Student: The target is a peptidase inhibitor family I36 protein from Streptomyces.

Target sequence: MRNIPLRTITFGAAFSAALTLTLSGTAQADGDGDCTDTGNICVYDGTEWGATGGHYDLNDPHSSLAGLDWIGGGTGDVNDDISSMAVRGPYTSCIGFVFWKDTGYSGAWKLGFSYNASPASLDGTIYNNAISSFKKDC

Starting minibinder sequence: MRRLVLFEFSEERLRELKEDDVFVVSREDFEEFLRELARRYGLVYASEEDSDGVTVRILEVRLQ

Modelled complex:
Amino acid sequence: MRNIPLRTITFGAAFSAALTLTLSGTAQADGDGDCTDTGNICVYDGTEWGATGGHYDLNDPHSSLAGLDWIGGGTGDVNDDISSMAVRGPYTSCIGFVFWKDTGYSGAWKLGFSYNASPASLDGTIYNNAISSFKKDC
Amino acid sequence: MRRLVLFEFSEERLRELKEDDVFVVSREDFEEFLRELARRYGLVYASEEDSDGVTVRILEVRLQ
């Protein structure tokens, strides 16, 4: 036996591992209903992170939340209808999430959330059902 | 629960941060103020701009 090919499989595995690592990136998307995507924050129609009503996964800037229809429950859209939010997936390098009272990242107030904050309820505050735009602070 | 205070950035003041604290920060300093807080704490805050600066209310604080 001049050729002993029994160990050649190790070269293939090494190359496959390298290719696998380069292909392991995942796409992030708004509004696909997956709250666990990297860098998303999910917002909820109800308090307690969707005990009732729907959810919506946010990542990209939205100068208006109108027309972002609730997923998995609730009625209407996210605009003026958010009562809780949570980060459910892996962290990114962005330092937080910002929600404004009015469209166009404007209005009398804004709420900011650091990476690992997850308010269970806005109920009883002026911020409940009053948010109209969203953008991450990067 | 609250003093309306022009906030100077310092490590001692940041260690005393509590829920319902209210700060008034200049517009020039506001972004850096929040970035430094967010690096140290899990925060929920509300802010309002007016002619005198930015009023920041701390709604939740979590140690990291």

Tutor: All the structures and outcomes here are predicted by computer, and none has been measured.

Student: How does the binder fare with L43Y+V44F+S47D+E48L?

Tutor: It ranks lower than the start, which remains the reference. All four positions lie on the binder's second strand, where L43 and S47 make backbone hydrogen bonds with target S114 and K110, while V44 and E48 rest against target F113 and W109. The variant cannot be placed reliably on the target, and no single substitution can be blamed.

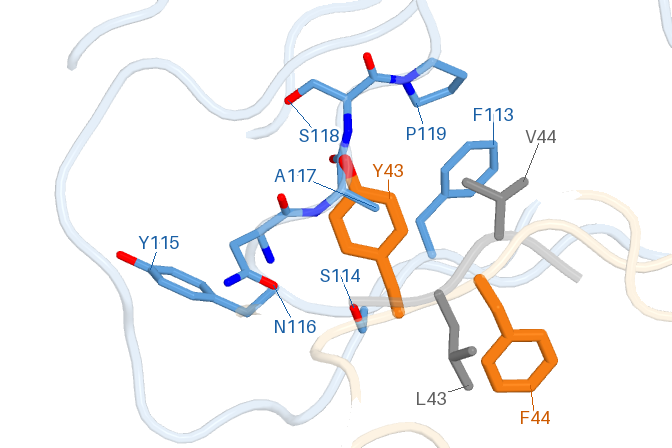
L43Y+V44F is overlaid on the reference pose near target F113 and S114, with old side chains gray, new ones orange and target residues blue. Each close-up shows one of several predicted models, with close polar atoms joined by dashes; some don't hold up in repeat predictions, and the text doesn't count them.

Student: What about S47A?

Tutor: The calculation strongly favors it, so it becomes the reference. Alanine keeps the backbone hydrogen bond with target K110 and also packs against that residue. A methyl group probably suits the hydrocarbon stretch of the lysine better than a hydroxyl, which is costly to bury without a partner.

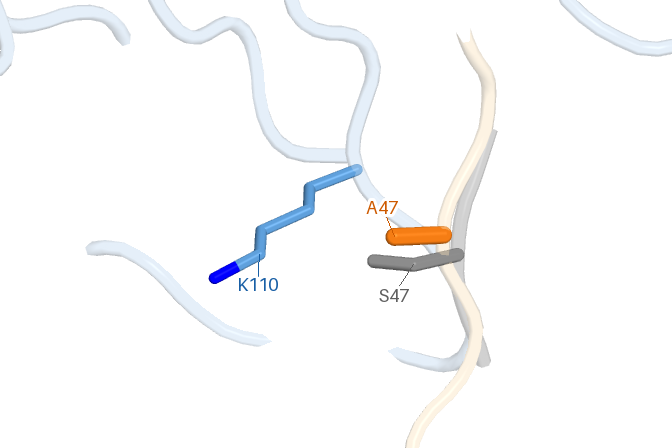
S47A is shown beside target K110.

Student: With A47 in place, what does E48R do?

Tutor: It is predicted to bind more weakly. The glutamate lies against target W109, and arginine reaches both W109 and A108. Binder A46 also gains contact with target W109, while binder L59 leaves target Y127. These mixed changes do not clearly explain the decline.

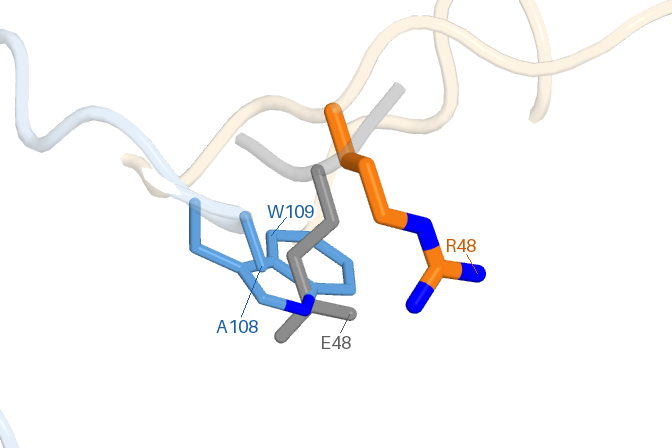
E48R appears with target A108 and W109.

Student: And R57L, on the third strand?

Tutor: It is predicted to be tolerated, ranking about level, so the reference stays. R57 has no consistent target contact, and leucine only grazes target W109. The binder shifts, bringing its A46 and T55 against that tryptophan and letting its E48 hydrogen bond to it, while its L59 loses target Y127. The extra contacts bring no net advantage.

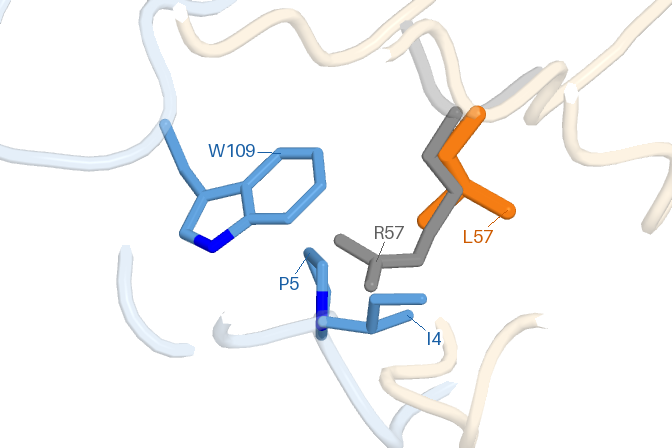
R57L is shown near target I4, P5 and W109, with the old binder overlaid on the new pose.

Student: What happens with G42L?

Tutor: This variant is disfavored. The glycine, on the second strand, lightly brushes target S114, N116 and A117. Leucine settles against N116, but binder R62 loses its hydrogen bond to that residue's backbone. The added bulk may displace a useful polar interaction.

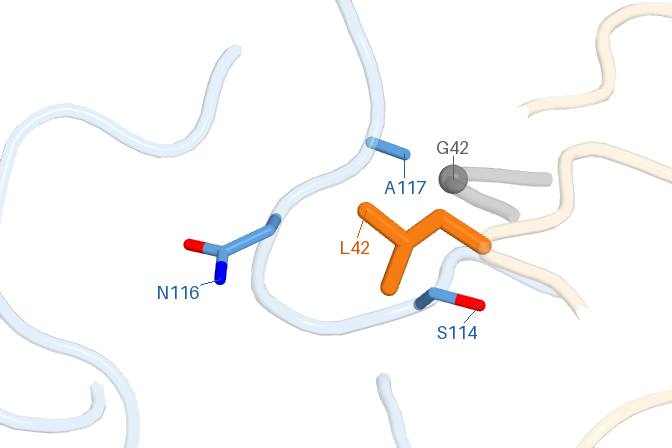
G42L is drawn with target S114, N116 and A117.

Student: How does R35K+V44N+Y45G+R57H compare?

Tutor: It ranks far lower. In the reference, R35 on the binder's second helix leans on target I95, V44 meets target F113, and Y45 both covers target G112 and pairs with its backbone. The variant has no dependable pose. Asparagine is a polar replacement beside an aromatic ring, and glycine removes a side chain and loosens a strand, so either could contribute.

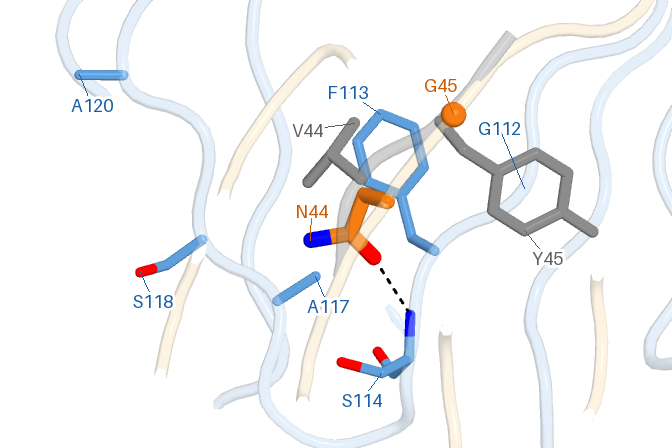
V44N+Y45G is shown near target G112, F113 and S114.

Student: What is the prediction for Y41F+A47Y+R57E+R62W?

Tutor: Much weaker binding is predicted. Binder Y41 and R57 have little or no target contact to lose, but A47 fits against target K110, and R62 bonds to the backbone of target N116 while resting on S118. Large rings at 47 and 62 might spoil both arrangements, though the variant's placement is too uncertain to tell.

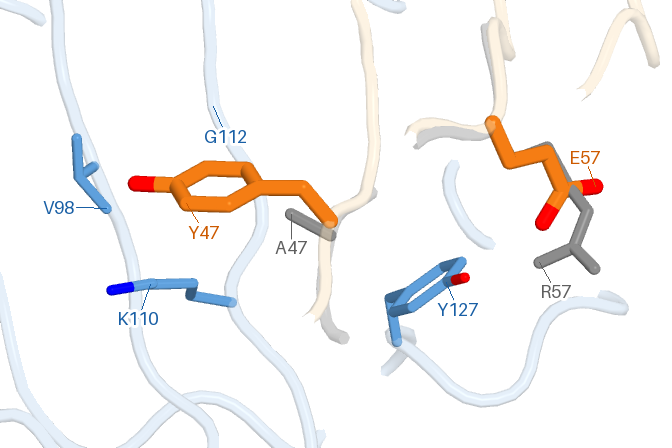
A47Y+R57E appears with target V98, K110, G112 and Y127.

Student: And for A38R+Y45M+L59W+R62Y?

Tutor: That set is predicted to destabilize the complex severely. Binder A38 only skims target N116, whereas Y45, L59 and R62 engage target G112, Y127 and N116 respectively. No clear binding mode emerges, perhaps because several separate contacts are disturbed at once.

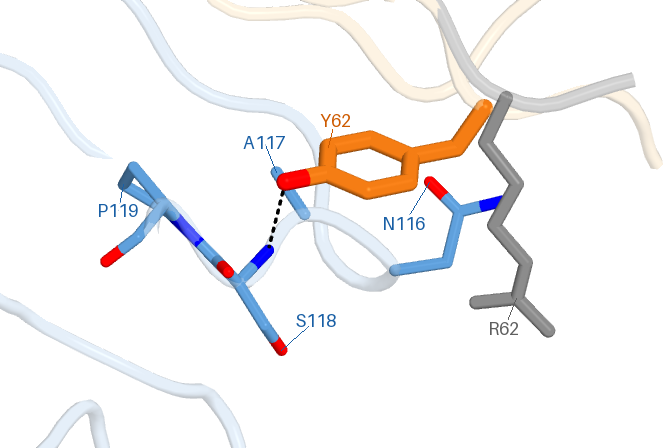
R62Y is shown beside target N116 through P119.

Student: What does A46R do by itself?

Tutor: It is predicted to be highly damaging. The alanine sits against target Y127, between two binder residues that pair with the target's backbone. With arginine, the binder no longer docks convincingly. I infer that a long, charged side chain is hard to accommodate at this close, largely nonpolar contact.

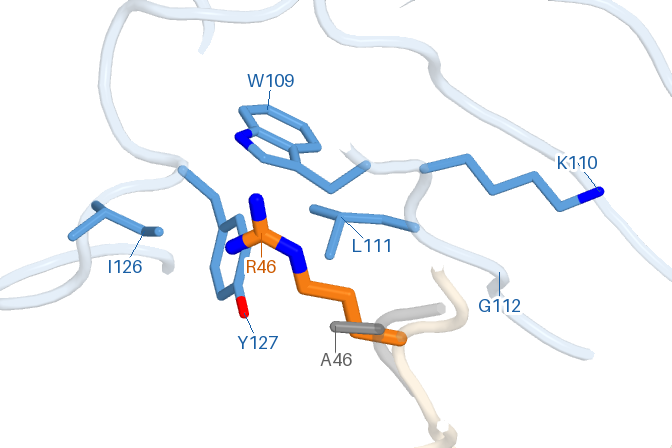
A46R is overlaid on the reference pose near target W109, L111 and Y127.

Student: Where does R3E+V44I+Y45A+E60S rank?

Tutor: Far lower than the reference. Binder R3 makes no regular target contact, and E60 only brushes the target loop from S118 to A120. V44 and Y45 lie directly against target F113 and G112. Losing the tyrosine ring is a plausible cause, but there is no trustworthy pose to check, and the four effects cannot be separated.

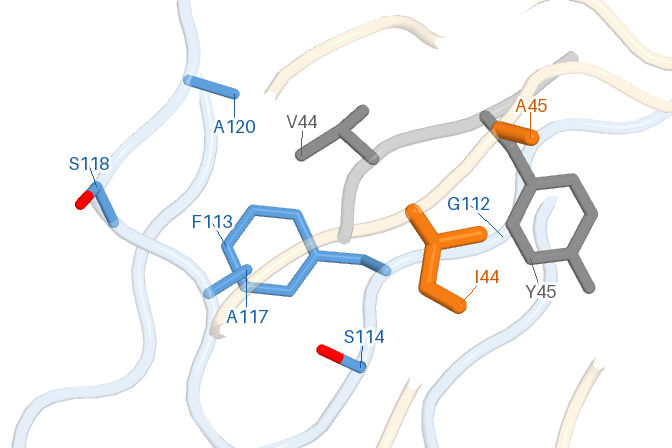
V44I+Y45A is superimposed on the reference pose beside target G112 and F113.

Student: How about L43W+Y45N+A46V+A47V?

Tutor: The calculation heavily disfavors it. In the reference, L43, Y45 and A47 form a ladder of backbone hydrogen bonds with target S114, G112 and K110, and A46 meets target Y127. The variant finds no secure position. Valine generally suits strands, so the fit of the side chains probably matters as well as their backbone preference.

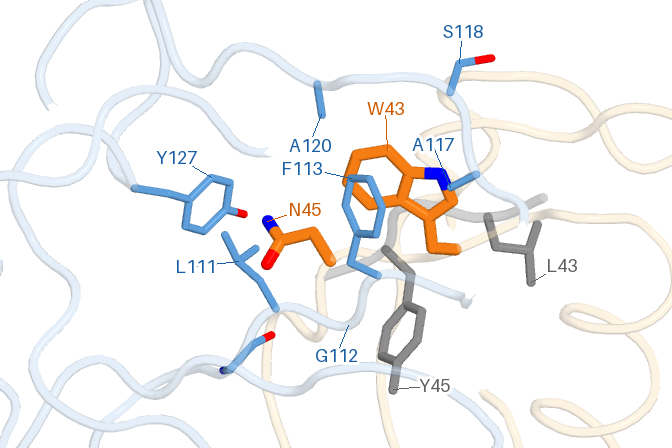
L43W+Y45N is overlaid on the reference pose along target K110 through F113.

Student: What comes of F30D+V44Q+L59F+R62T?

Tutor: It is predicted to bind far more weakly. Binder F30, V44 and L59 offer nonpolar surfaces to target K110, F113 and Y127, and R62 reaches the backbone of target N116. The new contacts are unresolved, but making 30 and 44 polar while shortening 62 could remove much of that support.

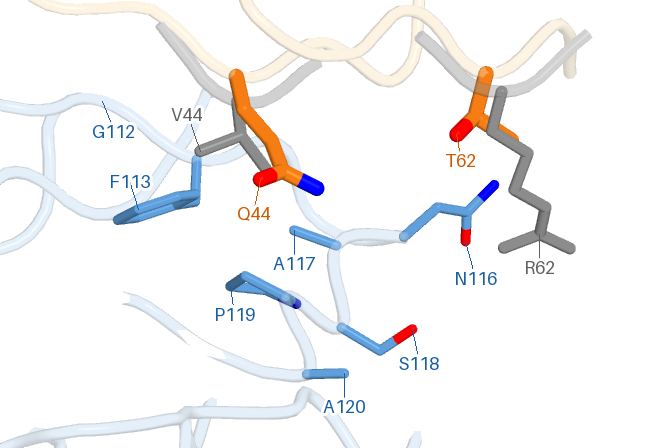
V44Q+R62T is drawn with target F113, N116 and S118.

Student: And R35Y+L43Y+A46I+A47D?

Tutor: This ranks much lower, with no reliable docking. The original residues contact target I95, S114, Y127 and K110, in that order. Aspartate beside a lysine may look attractive, but it is a poor strand former and cannot mimic alanine's nonpolar contact. That is only one candidate explanation among four substitutions.

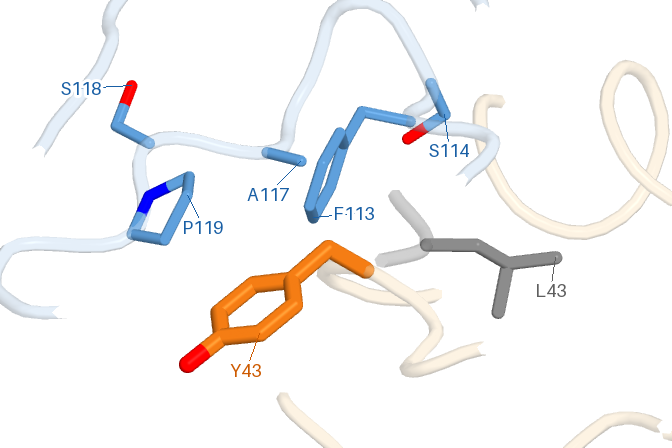
L43Y appears near target F113, S114 and A117.

Student: What about A47Q alone?

Tutor: It is strongly disfavored. Alanine supplies both backbone pairing and close packing at target K110, whereas with glutamine the binder's position becomes uncertain. Taken with S47A, this suggests that the site prefers a side chain that is both small and nonpolar.

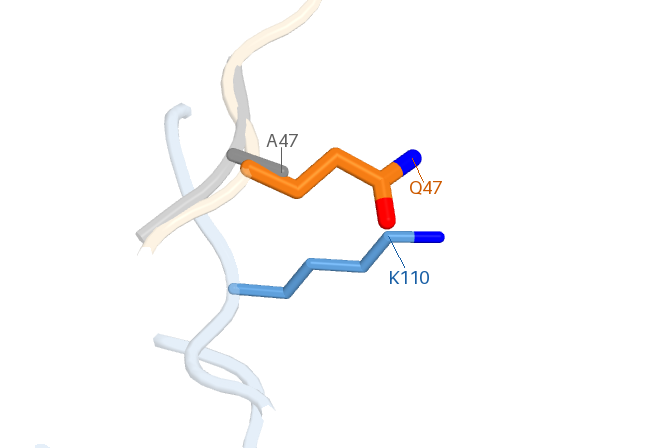
A47Q is overlaid on the reference pose beside target K110.

Student: How does A46I+E48I+L59Y+R62K do?

Tutor: It ranks lower, although it keeps a defined pose. I46 retains target Y127 and adds L111, and Y59 also stays against Y127. However, I48 only grazes target W109, and K62 lacks arginine's hydrogen bond to target N116. Those losses may outweigh the new packing, though position 46 apparently has some room beyond alanine.

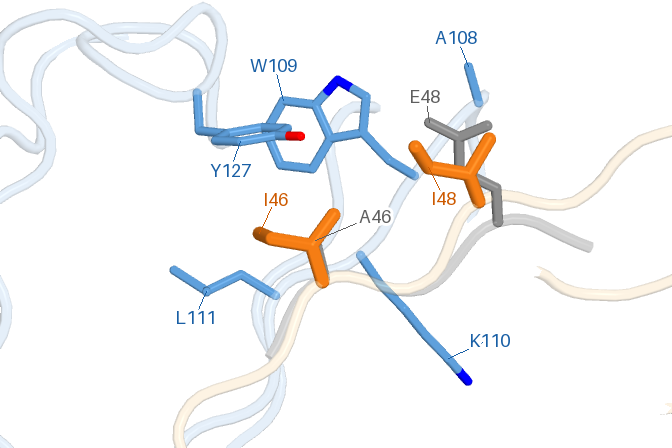
A46I+E48I is shown with target W109, L111 and Y127.

Student: What is the effect of A38L+Y45K+L59K+R62F?

Tutor: It is predicted to be very damaging. Lysines replace the side chains resting on target G112 and Y127, and phenylalanine cannot reproduce the hydrogen bond from binder R62 to target N116, which A38 only brushes. Any of these changes might matter, but the modelled arrangement is too doubtful to say which.

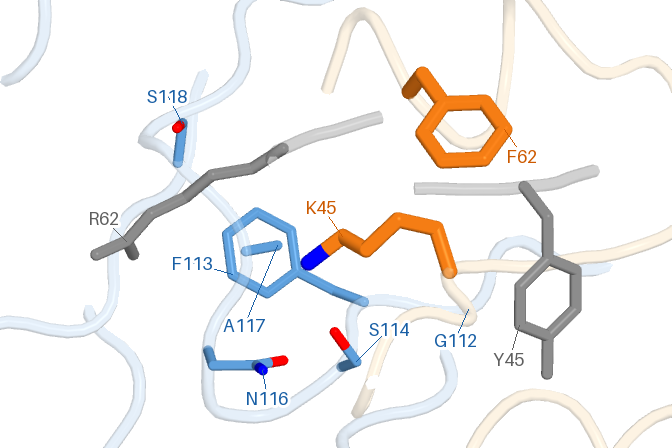
Y45K+R62F is superimposed on the reference pose near target G112, N116 and S118.

Student: And of F30L+R35K+Y41F+L59Q?

Tutor: A large destabilization is predicted, with no well-defined complex. In the reference, F30, R35 and L59 meet target K110, I95 and Y127, while Y41 skims target S114 and N116. Three of the substitutions are fairly conservative, yet their altered shapes could matter as much as the polar glutamine.

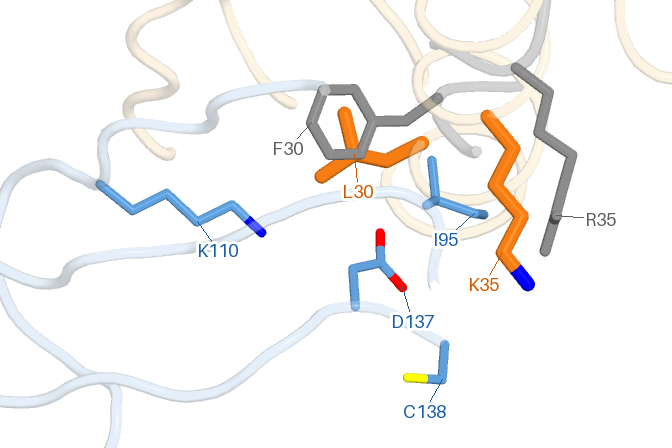
F30L+R35K appears with target I95, K110, D137 and C138.

Student: What does Y45T do on its own?

Tutor: It ranks far lower. Tyrosine pairs with the backbone of target G112 and lies over it, and the threonine variant has no convincing placement. Glycine leaves an open patch on a strand that an aromatic ring can cover. Since threonine suits strands and has the same backbone groups, the missing ring is the likely problem.

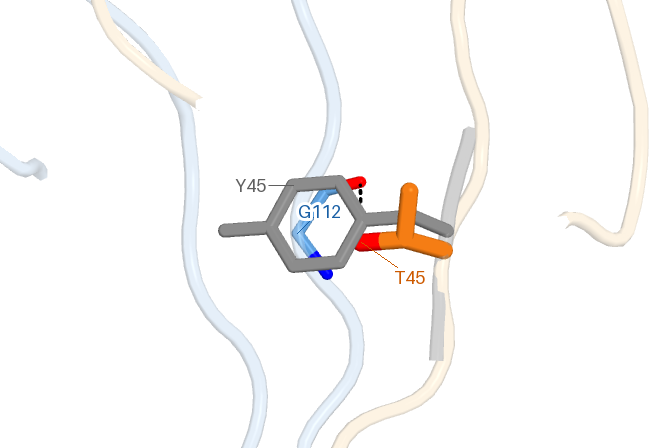
Y45T is shown beside target G112.

Student: How does F33L+L34I+V44I+E48R fare?

Tutor: It is predicted to bind much more tightly and becomes the reference. I44 keeps valine's contact with target F113 and extends to A117. On the second helix, position 33 still has no consistent target contact, and I34 now just brushes target D137. R48 gives up target W109 and only grazes A108. Elsewhere, binder A38 settles against target I95, binder E60 hydrogen bonds to the backbone and side chain of target S118, and binder L59 leaves target Y127.

Fuller packing at 44 and a subtly adjusted helix are plausible reasons, but no substitution earns the credit alone. E48R is disfavored by itself and V44I also occurs in a strongly disfavored variant, so the accompanying substitutions matter.

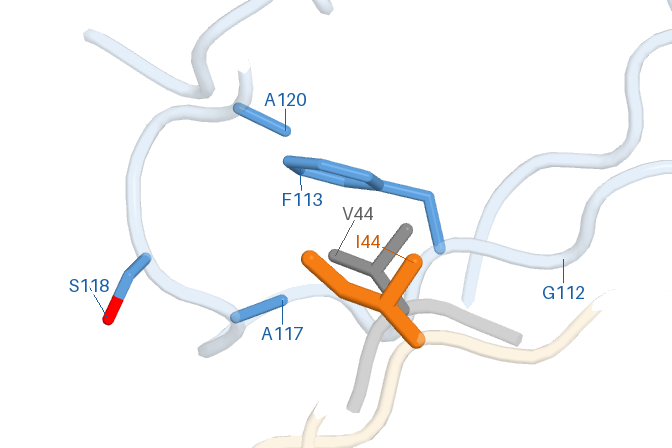
V44I is drawn with target F113, A117 and S118.

Student: Which design is best overall?

Tutor: The one carrying F33L+L34I+V44I+S47A+E48R, which ranks far higher than the start and has a confidently predicted interface.

Its sequence is: MRRLVLFEFSEERLRELKEDDVFVVSREDFEELIRELARRYGLIYAAREDSDGVTVRILEVRLQ

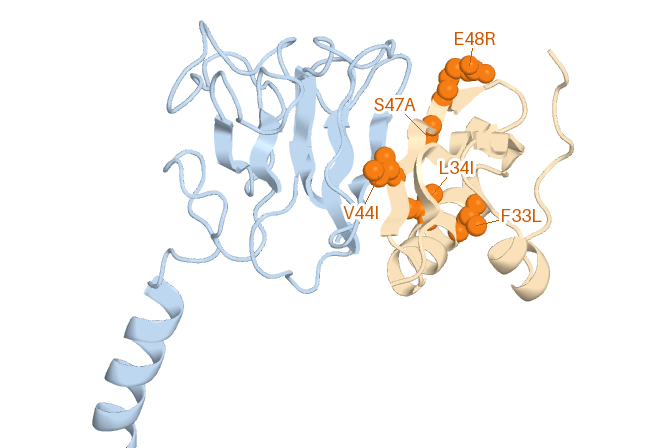
The whole final complex shows the target in pale blue and the binder in pale orange, with side chains that differ from the start as orange spheres.

Student: So what does this target want from a binder?

Tutor: The predictions favor a strand that pairs with the target's own, joining binder positions 43, 45 and 47 to the backbone of target S114, G112 and K110. Along it, they favor tyrosine at 45 over target G112, alanine at 47 against target K110, and a compact nonpolar residue at 46 against target Y127. Single substitutions support those three choices. A branched hydrophobic residue at 44, facing target F113 and A117, is supported only in combination.

Around the strand, the best design sets F30 against target K110 and both R35 and A38 against target I95. Its R35 also forms a salt bridge with target D137 and a hydrogen bond to the backbone of target C138. On the third strand, the long polar side chains of E60 and R62 hydrogen bond to the target loop containing N116 and S118. The contacts of binder 48 with target W109 and binder 59 with target Y127 appear dispensable.

The calculation argues against removing the ring at 45, putting a long charged residue at 46, making 47 larger or polar, and adding bulk at 42.